# Nanobody variants against a phage tail assembly protein

Target, a phage tail assembly protein from a Rhodospirillales bacterium: MKTEDWKKIGVEWQEDGSATITLTFPINVGGAKSTKVQMICPSLDQVEAINADKTGDPVAREKRGIAGMMGLAPEELGQIKFPDYRRVQMVYADFLAGTPPMFIGSACEAQSGFSPAIFTSPSTT

Starting nanobody (VHH), numbered sequentially: QVQLQESGGGLVQAGGSLRLSCAASGSISEIFMAGWYRQAPGKQREFVAISYDDLIFYAGSVKGRFTISRDNAKNTVYLQMNSLEPEDTAVYYCNVLGFFLIYWGQGTQVTVSA

Here is the predicted structure of the unmutated complex.
């Protein structure tokens, strides 16, 4: 998706490669009301930690990965209303697929060697 | 654990058509978002098509030739690929956002010969 497509769903990509998500339903962050949240490009260490995390159920694991990339406490992430959370998940999926519109070449290539393995699950039951 | 399985890939001549399917190996909730991506050898993975709620997005290189669709009753996502070109040769991957989780496919090869 291009940056203009993302804007249609309330997502603005920043020059630093982060994404700003406009919330329909505000949340409290650090005692202040916020109508926007941010997700940052994950480091290699963060991607490895997300992929290695087997603690708890799959929903809990995904929420930890999302909260970590957003710099939110679990309580703050939990305030996000479900329609807004859908768009949060979409941005998260795009980061982990390595396809953000601001990725000009090198970060995921240099880290992973073109690896579909970042999101290629092993065959599992 | 639930995985997506892509099918419908293969070898086709330029100008031909293929229909890719993406189905869960187990039960998933309603499909809320579906995406198709592709990666050619030696190239970066690229976005192909995304269906999000009532919105559909295509990469410029496939717009007008490819169509994404969903069958929520079958929990299956499709990519109809028409007017295929050799440049469309890649491994095609799907992902799906169900009720709470993102699910990923393992990929299917599409090869378009001149």
């Amino acid at each position: 998706m291009k940056t203009e497509d993302w804007k249609k769903i309330g997502v603005e990509w920043q020059e630093d490669g982060s994404a700003t998500i406009t919330l329909t339903f505000p949340i409290n962050v650090g005692g202040a009301k916020s109508t926007k949240v941010q997700m940052i490009c994950p480091s290699l260490d963060q991607v490895e930690a997300i992929n290695a995390d087997k603690t708890g159920d799959p929903v809990a694991r995904e929420k930890r990965g999302i909260a970590g990339m957003m710099g939110l406490a679990p309580e703050e992430l939990g305030q996000i209303k479900f329609p807004d959370y859908r768009r949060v998940q979409m941005v998260y999926a795009d980061f982990l697929a390595g396809t953000p519109p601001m990725f000009i070449g090198s970060a995921c290539e240099a880290q992973s060697g073109f690896s579909p393995a970042i999101f290629t699950s092993p065959s599992t039951t | 654990q639930v995985q997506l399985q892509e099918s419908g890939g293969g070898l086709v001549q330029a100008g031909g058509s293929l229909r890719l399917s993406c189905a869960a190996s187990g039960s998933i909730s309603e499909i809320f978002m579906a995406g198709w991506y592709r990666q050619a050898p030696g190239k970066q993975r690229e976005f192909v098509a995304i269906s999000y709620d009532d919105l559909i997005f295509y990469a410029g290189s496939v717009k007008g030739r490819f169509t994404i669709s969903r069958d929520n009753a079958k929990n299956t996502v499709y990519l109809q690929m028409n007017s295929l070109e050799p440049e469309d040769t890649a491994v095609y991957y799907c992902n799906v956002l169900g009720f709470f989780l993102i699910y990923w496919g393992q990929g299917t090869q599409v090869t378009v010969s001149a």

All structures and binding outcomes were computed predictions, not measurements.

## 1. L97F + F99N

Introduced into CDR3, L97F + F99N had no appreciable effect on predicted binding. F97 traded target R86 for M90 and A93 while keeping Q89. N99 lost the contact with target F82 and the backbone hydrogen bond to R86. Binder G98 also lost its bond to R86, but binder D53 gained a salt bridge there, so gains and losses may have cancelled. The starting sequence remained the working design.

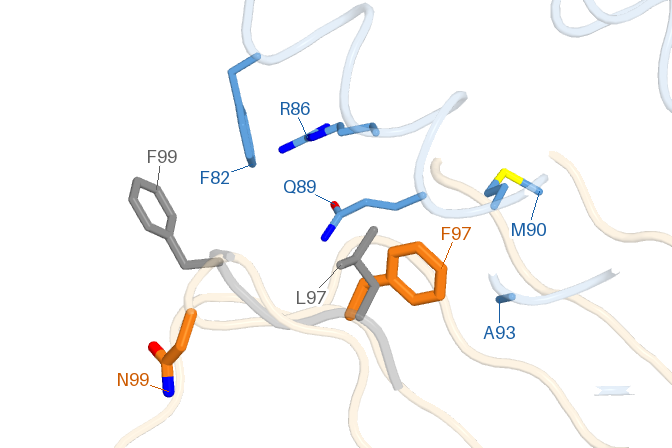
L97F + F99N near target F82, R86, Q89, M90 and A93, with old side chains gray, new ones orange and target residues blue. Dashes in these pictures mark polar contacts in a single prediction; the text follows the consensus of the predictions, so the two can differ.

## 2. G98Q + I102K

Predicted affinity fell sharply following G98Q + I102K, and no reliable complex was obtained. In CDR3, G98 had hydrogen-bonded through its backbone to target R86. I102 had made a backbone bond to target E62 and lain against Q89, Y92 and A93. Lost glycine flexibility or a charge on that partly nonpolar surface could have been responsible. Neither substitution was kept.

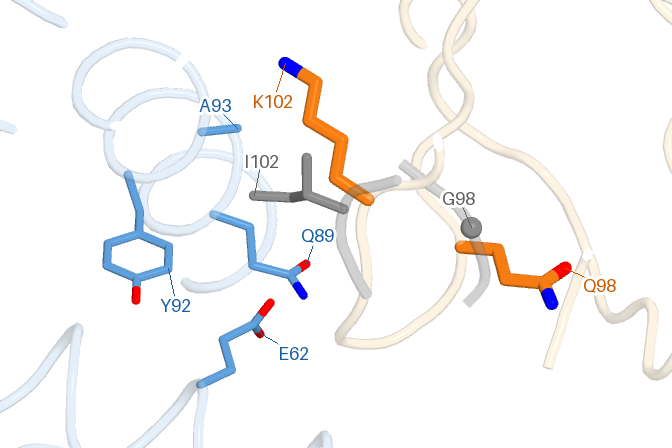
G98Q + I102K with target E62, Q89, Y92 and A93.

## 3. Y52F + F100L

After Y52F + F100L, the binder was predicted to hold the target more tightly than the working design did. In CDR2, F52 kept target I9 and M90 and added R86 and R87, perhaps because the ring settled closer without its hydroxyl. In CDR3, L100 retained target F82 and the backbone bond to Q89, and added nonpolar contact with V59. The pair was carried forward.

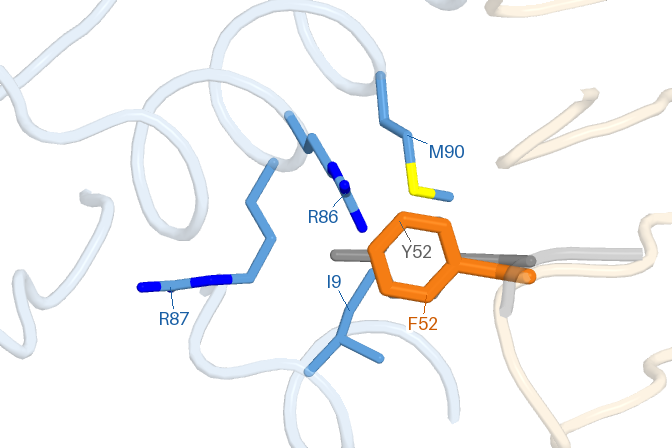
Y52F with target I9, R86, R87 and M90.

## 4. I56T + I102F

Modelled binding after I56T + I102F was far worse than that of the working design, with no trustworthy placement of the binder. I56 in CDR2 had made no consistent target contact, whereas I102 had sat against target E62, Q89 and A93. Suspicion therefore fell on the bulkier ring at 102, although its effect was not isolated. Both were dropped.

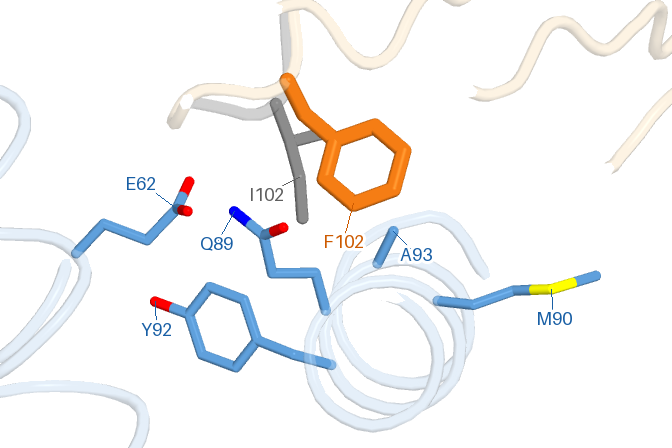
I102F with target E62, Q89, M90, Y92 and A93.

## 5. F52Y + D53P

In CDR2, F52Y + D53P severely impaired predicted binding and left the pose uncertain. F52 had contacted target I9, R86, R87 and M90, while D53 had only grazed R86. Since the starting binder accommodated Y52, proline was the likelier cause: it would restrict the backbone and remove a negative charge near target R86. The working design was unchanged.

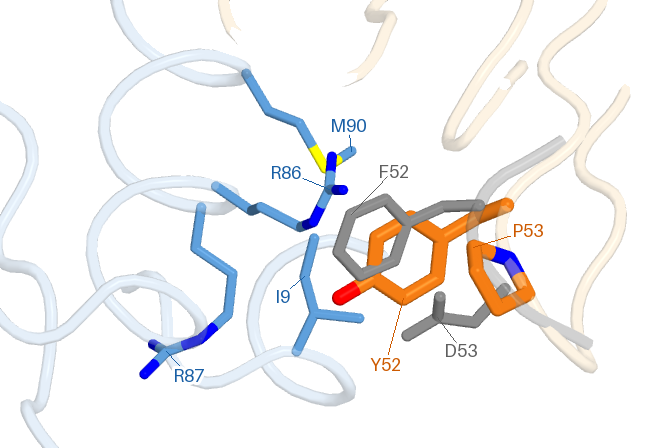
F52Y + D53P with target I9, R86, R87 and M90.

## 6. L55D + L100I

Computed affinity decreased following L55D + L100I. In CDR2, D55 replaced a marginal contact with target I9 by a salt bridge to K8, which binder F57 now also touched. I100 kept target V59 and the backbone bond to Q89 but lost F82, possibly because isoleucine branches closer to the backbone than leucine. The new salt bridge did not make up the deficit, and the pair was discarded.

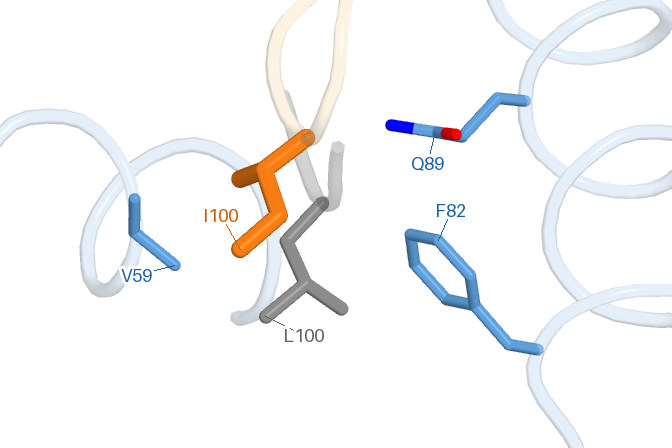
L100I with target V59, F82 and Q89.

## 7. F99G + L101P

With F99G + L101P, the binder gripped the target more tightly than the working design in the prediction. G99 gave up target F82 but took over the backbone bond to Q89 from binder L100, which gained contact with target Y85. P101 preserved the contacts with target P58, V59 and E62, and binder L97 exchanged target R86 for M90. A flexible glycine near a rigid proline may have helped CDR3 fit. Both joined the working design.

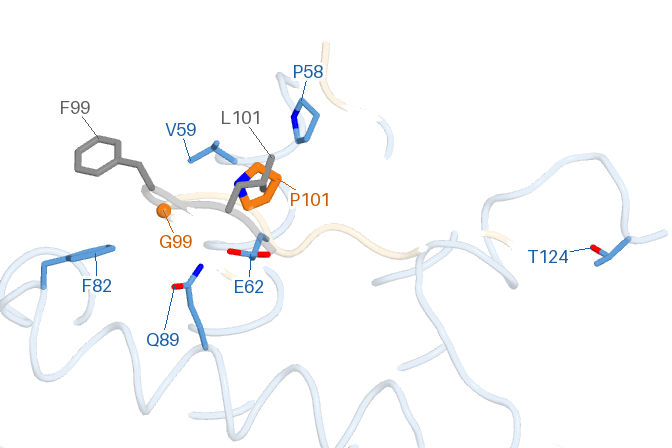
F99G + L101P with target P58, V59, E62, F82 and Q89.

## 8. L100T + I102P

Predicted binding after L100T + I102P was much worse, and the binder shifted. The small, polar T100 lost target V59, F82 and Y85, only brushing Q89. P102 kept target A93 but lost the backbone bond to E62, consistent with proline having no amide hydrogen to donate. Binder G99 also lost its bond to target Q89. New CDR2 contacts with target M90 and R86 did not compensate, and neither substitution was retained.

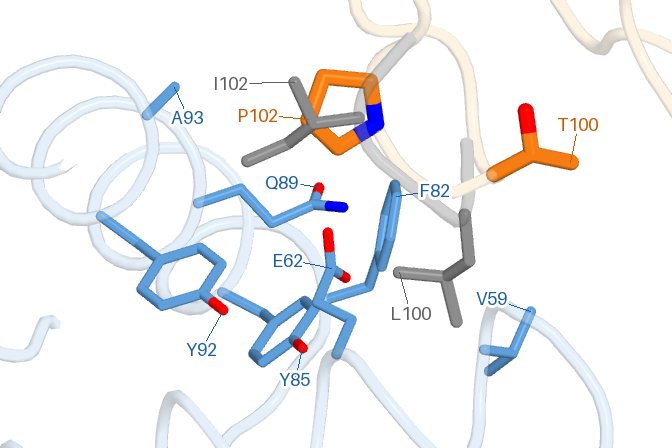
L100T + I102P with target V59, E62, F82, Y85, Q89 and A93.

## 9. F57H + P101R

F57H + P101R greatly weakened modelled binding, yielding no dependable structure of the complex. F57 in CDR2 had rested on target M1 and D5, and P101 on target P58, V59 and E62. Both replacements were more polar and may have suited the nonpolar parts of these patches poorly. The variant was set aside.

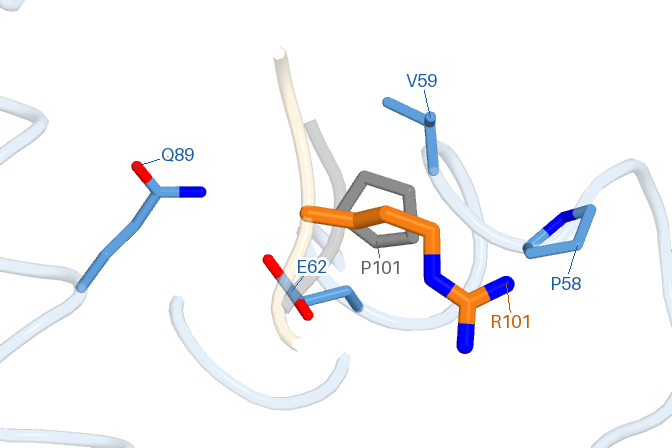
P101R with target P58, V59, E62 and Q89.

## 10. M33G + I56L

Predicted affinity increased following M33G + I56L. M33 in CDR1 had made only a glancing contact with target M90, and neither G33 nor L56 touched the target consistently. Binder F52 regained contact with target R86, having lost it in the working design. Removing the methionine may have given that ring room, but the contacts did not fully explain the gain. Both substitutions were carried forward.

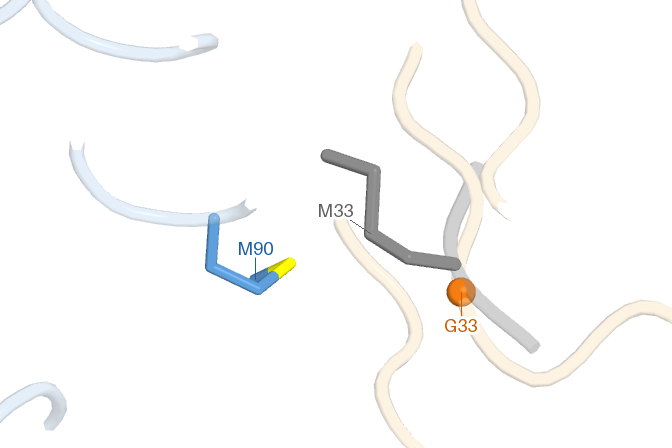
M33G beside target M90.

## 11. P101R + I102L

After P101R + I102L, the binder was expected to hold on more loosely than the working design. R101 kept target P58 and V59 but lost E62, forming no salt bridge despite the opposite charges. L102 retained target A93 and the backbone bond to E62 but no longer nestled against E62 or Q89. Binder F32 lost target F82 and binder G99 its bond to Q89, suggesting a wider loosening. The pair was not kept.

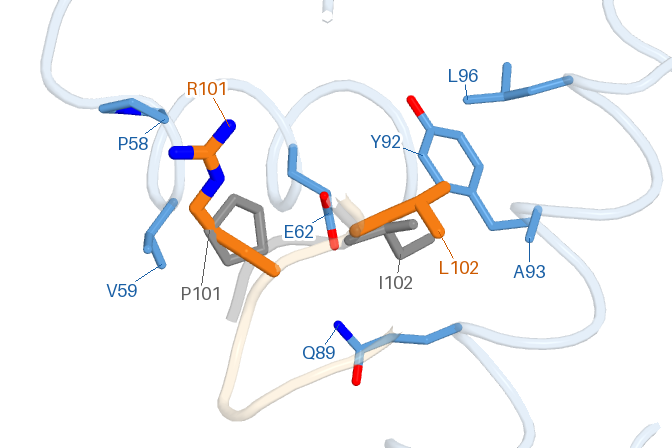
P101R + I102L with target P58, V59, E62, Q89 and A93.

## 12. F32V + F57N

Computed binding after F32V + F57N fell far below that of the working design. In CDR1, the shorter V32 kept target R86 but no longer reached F82. N57 lost target M1 and only skimmed K2 and D5. The salt bridge from binder D53 to target R86, present in the working design, also disappeared. Removing both aromatic rings probably left too little surface in contact, and the variant was dropped.

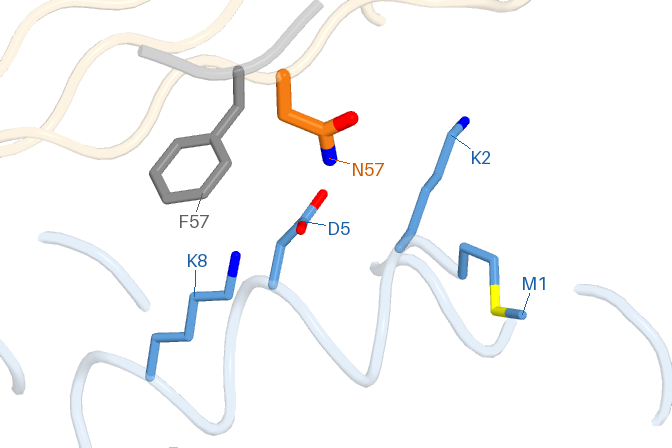
F57N with target M1, K2, D5 and K8.

## 13. L97I + G99V

Introducing L97I + G99V impaired predicted binding. I97 touched target Q89 and M90 as leucine had. V99 lost the backbone bond to target Q89, and binder L100 lost target F82. Valine may have disfavored a backbone shape available to glycine, although an effect of I97 could not be excluded. The working design stood.

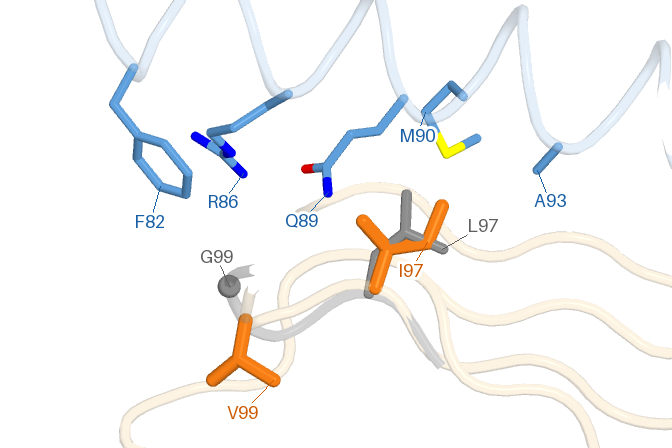
L97I + G99V with target F82, R86, Q89, M90 and A93.

## 14. L100F + P101L

Predicted affinity was maintained following L100F + P101L, which restored the starting residues at both positions. F100 covered target V59, F82 and Y85 and took back the backbone bond to Q89 from binder G99. L101 matched proline's contacts with target P58, V59 and E62. Elsewhere, some contacts were exchanged, including those of the framework. Either hydrophobic pair apparently fitted, and L100 and P101 stayed.

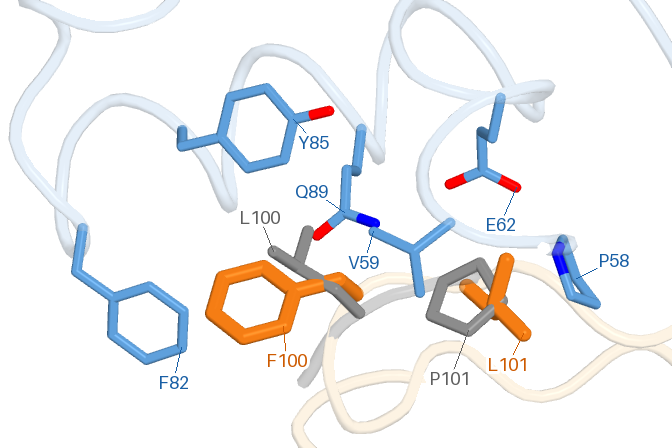
L100F + P101L with target P58, V59, E62, F82, Y85 and Q89.

## 15. F32D + F57W

With F32D + F57W, the modelled hold on the target was looser than the working design's. D32 gained a salt bridge and a backbone bond to target R86 but lost F82. W57 kept target M1 and D5 and added a hydrogen bond to D5, while binder W104 lost target A97. The new polar bonds may not have repaid the lost hydrophobic contact and the cost of shedding water. Neither substitution was adopted.

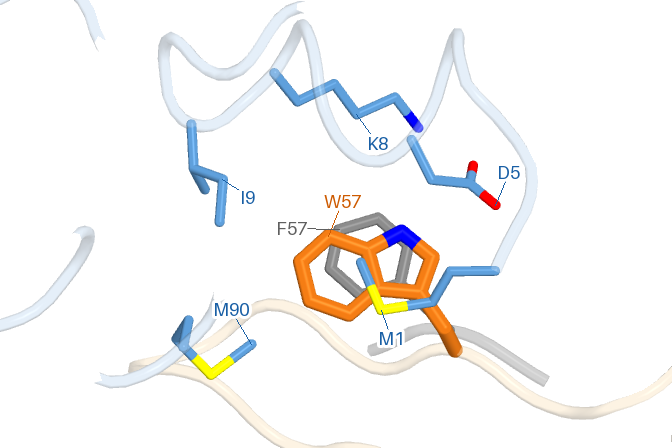
F57W with target M1, D5, K8, I9 and M90.

## 16. L97I + I102F

Predicted binding after L97I + I102F was far worse than that of the working design. I97 again kept target Q89 and M90. F102 retained target E62, including the backbone bond, and A93, exchanging Q89 for Y92. Such modest changes did not explain so large a drop. Both substitutions had appeared in weaker variants before, so neither could be singled out, and both were discarded.

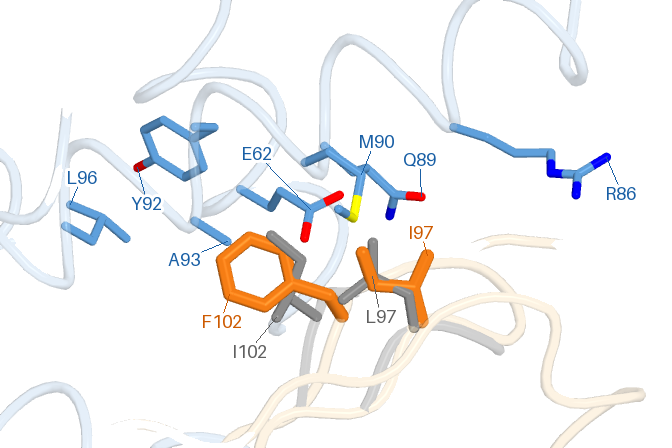
L97I + I102F with target E62, Q89, M90, Y92 and A93.

## 17. N95D + L100Y

In CDR3, N95D + L100Y strongly impaired predicted binding, and the binder could not be placed reliably. N95 had lightly touched target A93, while L100 had lain against target V59, F82 and Y85. Phenylalanine had fitted at 100, so ring size alone was an unlikely cause. Tyrosine's hydroxyl or the new charge at 95 may have been poorly accommodated. The pair was not retained.

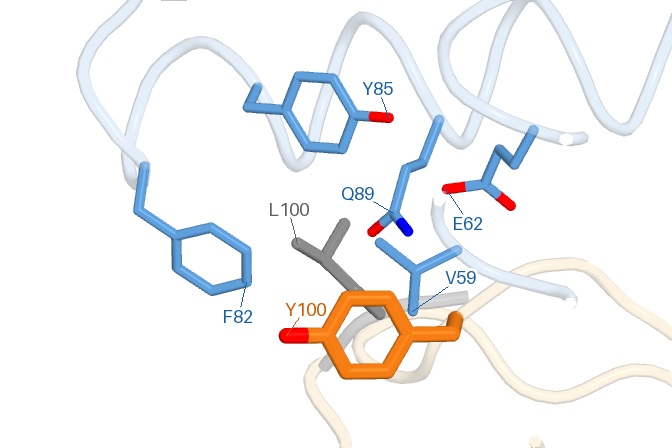
L100Y, with the variant laid onto the earlier design's pose, near target V59, E62, F82, Y85 and Q89.

## Final design and the target's preferences

The best design was variant 10, carrying M33G + Y52F + I56L + F99G + F100L + L101P. It was predicted to bind far better than the starting nanobody, with a confidently modelled interface.

Final sequence: QVQLQESGGGLVQAGGSLRLSCAASGSISEIFGAGWYRQAPGKQREFVAISFDDLLFYAGSVKGRFTISRDNAKNTVYLQMNSLEPEDTAVYYCNVLGGLPIYWGQGTQVTVSA

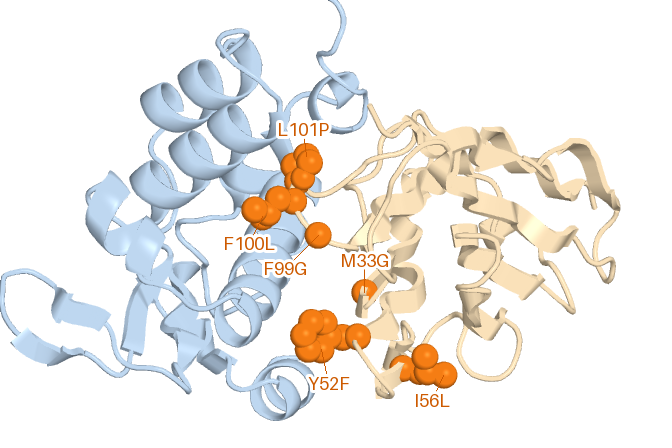
The whole final complex, with the target pale blue, the binder pale orange and side chains that differ from the start as orange spheres.

The predictions favored a largely hydrophobic CDR3 laid across the target's helices, although paired substitutions left every single-position preference an inference. Binder position 100 suited leucine or phenylalanine against target V59, F82 and Y85, and 101 suited proline or leucine against P58, V59 and E62. Binder L97 covered target Q89 and M90, and G99 made a backbone bond to Q89. Isoleucine at 102 combined a backbone bond to target E62 with contact on Q89 and A93, and every variant that replaced it fared worse.

Outside CDR3, the predictions favored phenylalanine at binder 32 against target F82 and R86, at 52 against I9, R86, R87 and M90, and at 57 against M1 and D5. Binder D53 supplied a salt bridge to target R86, and glycine was accommodated at 33. The unvaried framework contributed too, with binder Y37, R45, Y93 and W104 covering the target surface around A93, A97 and F119.

The predictions argued against polar or β-branched residues at binder 100, arginine at 101, valine at 99, proline at 53 or 102, and smaller, more polar residues at 57. Variants that gained a salt bridge while giving up hydrophobic contact with target F82 never improved predicted binding.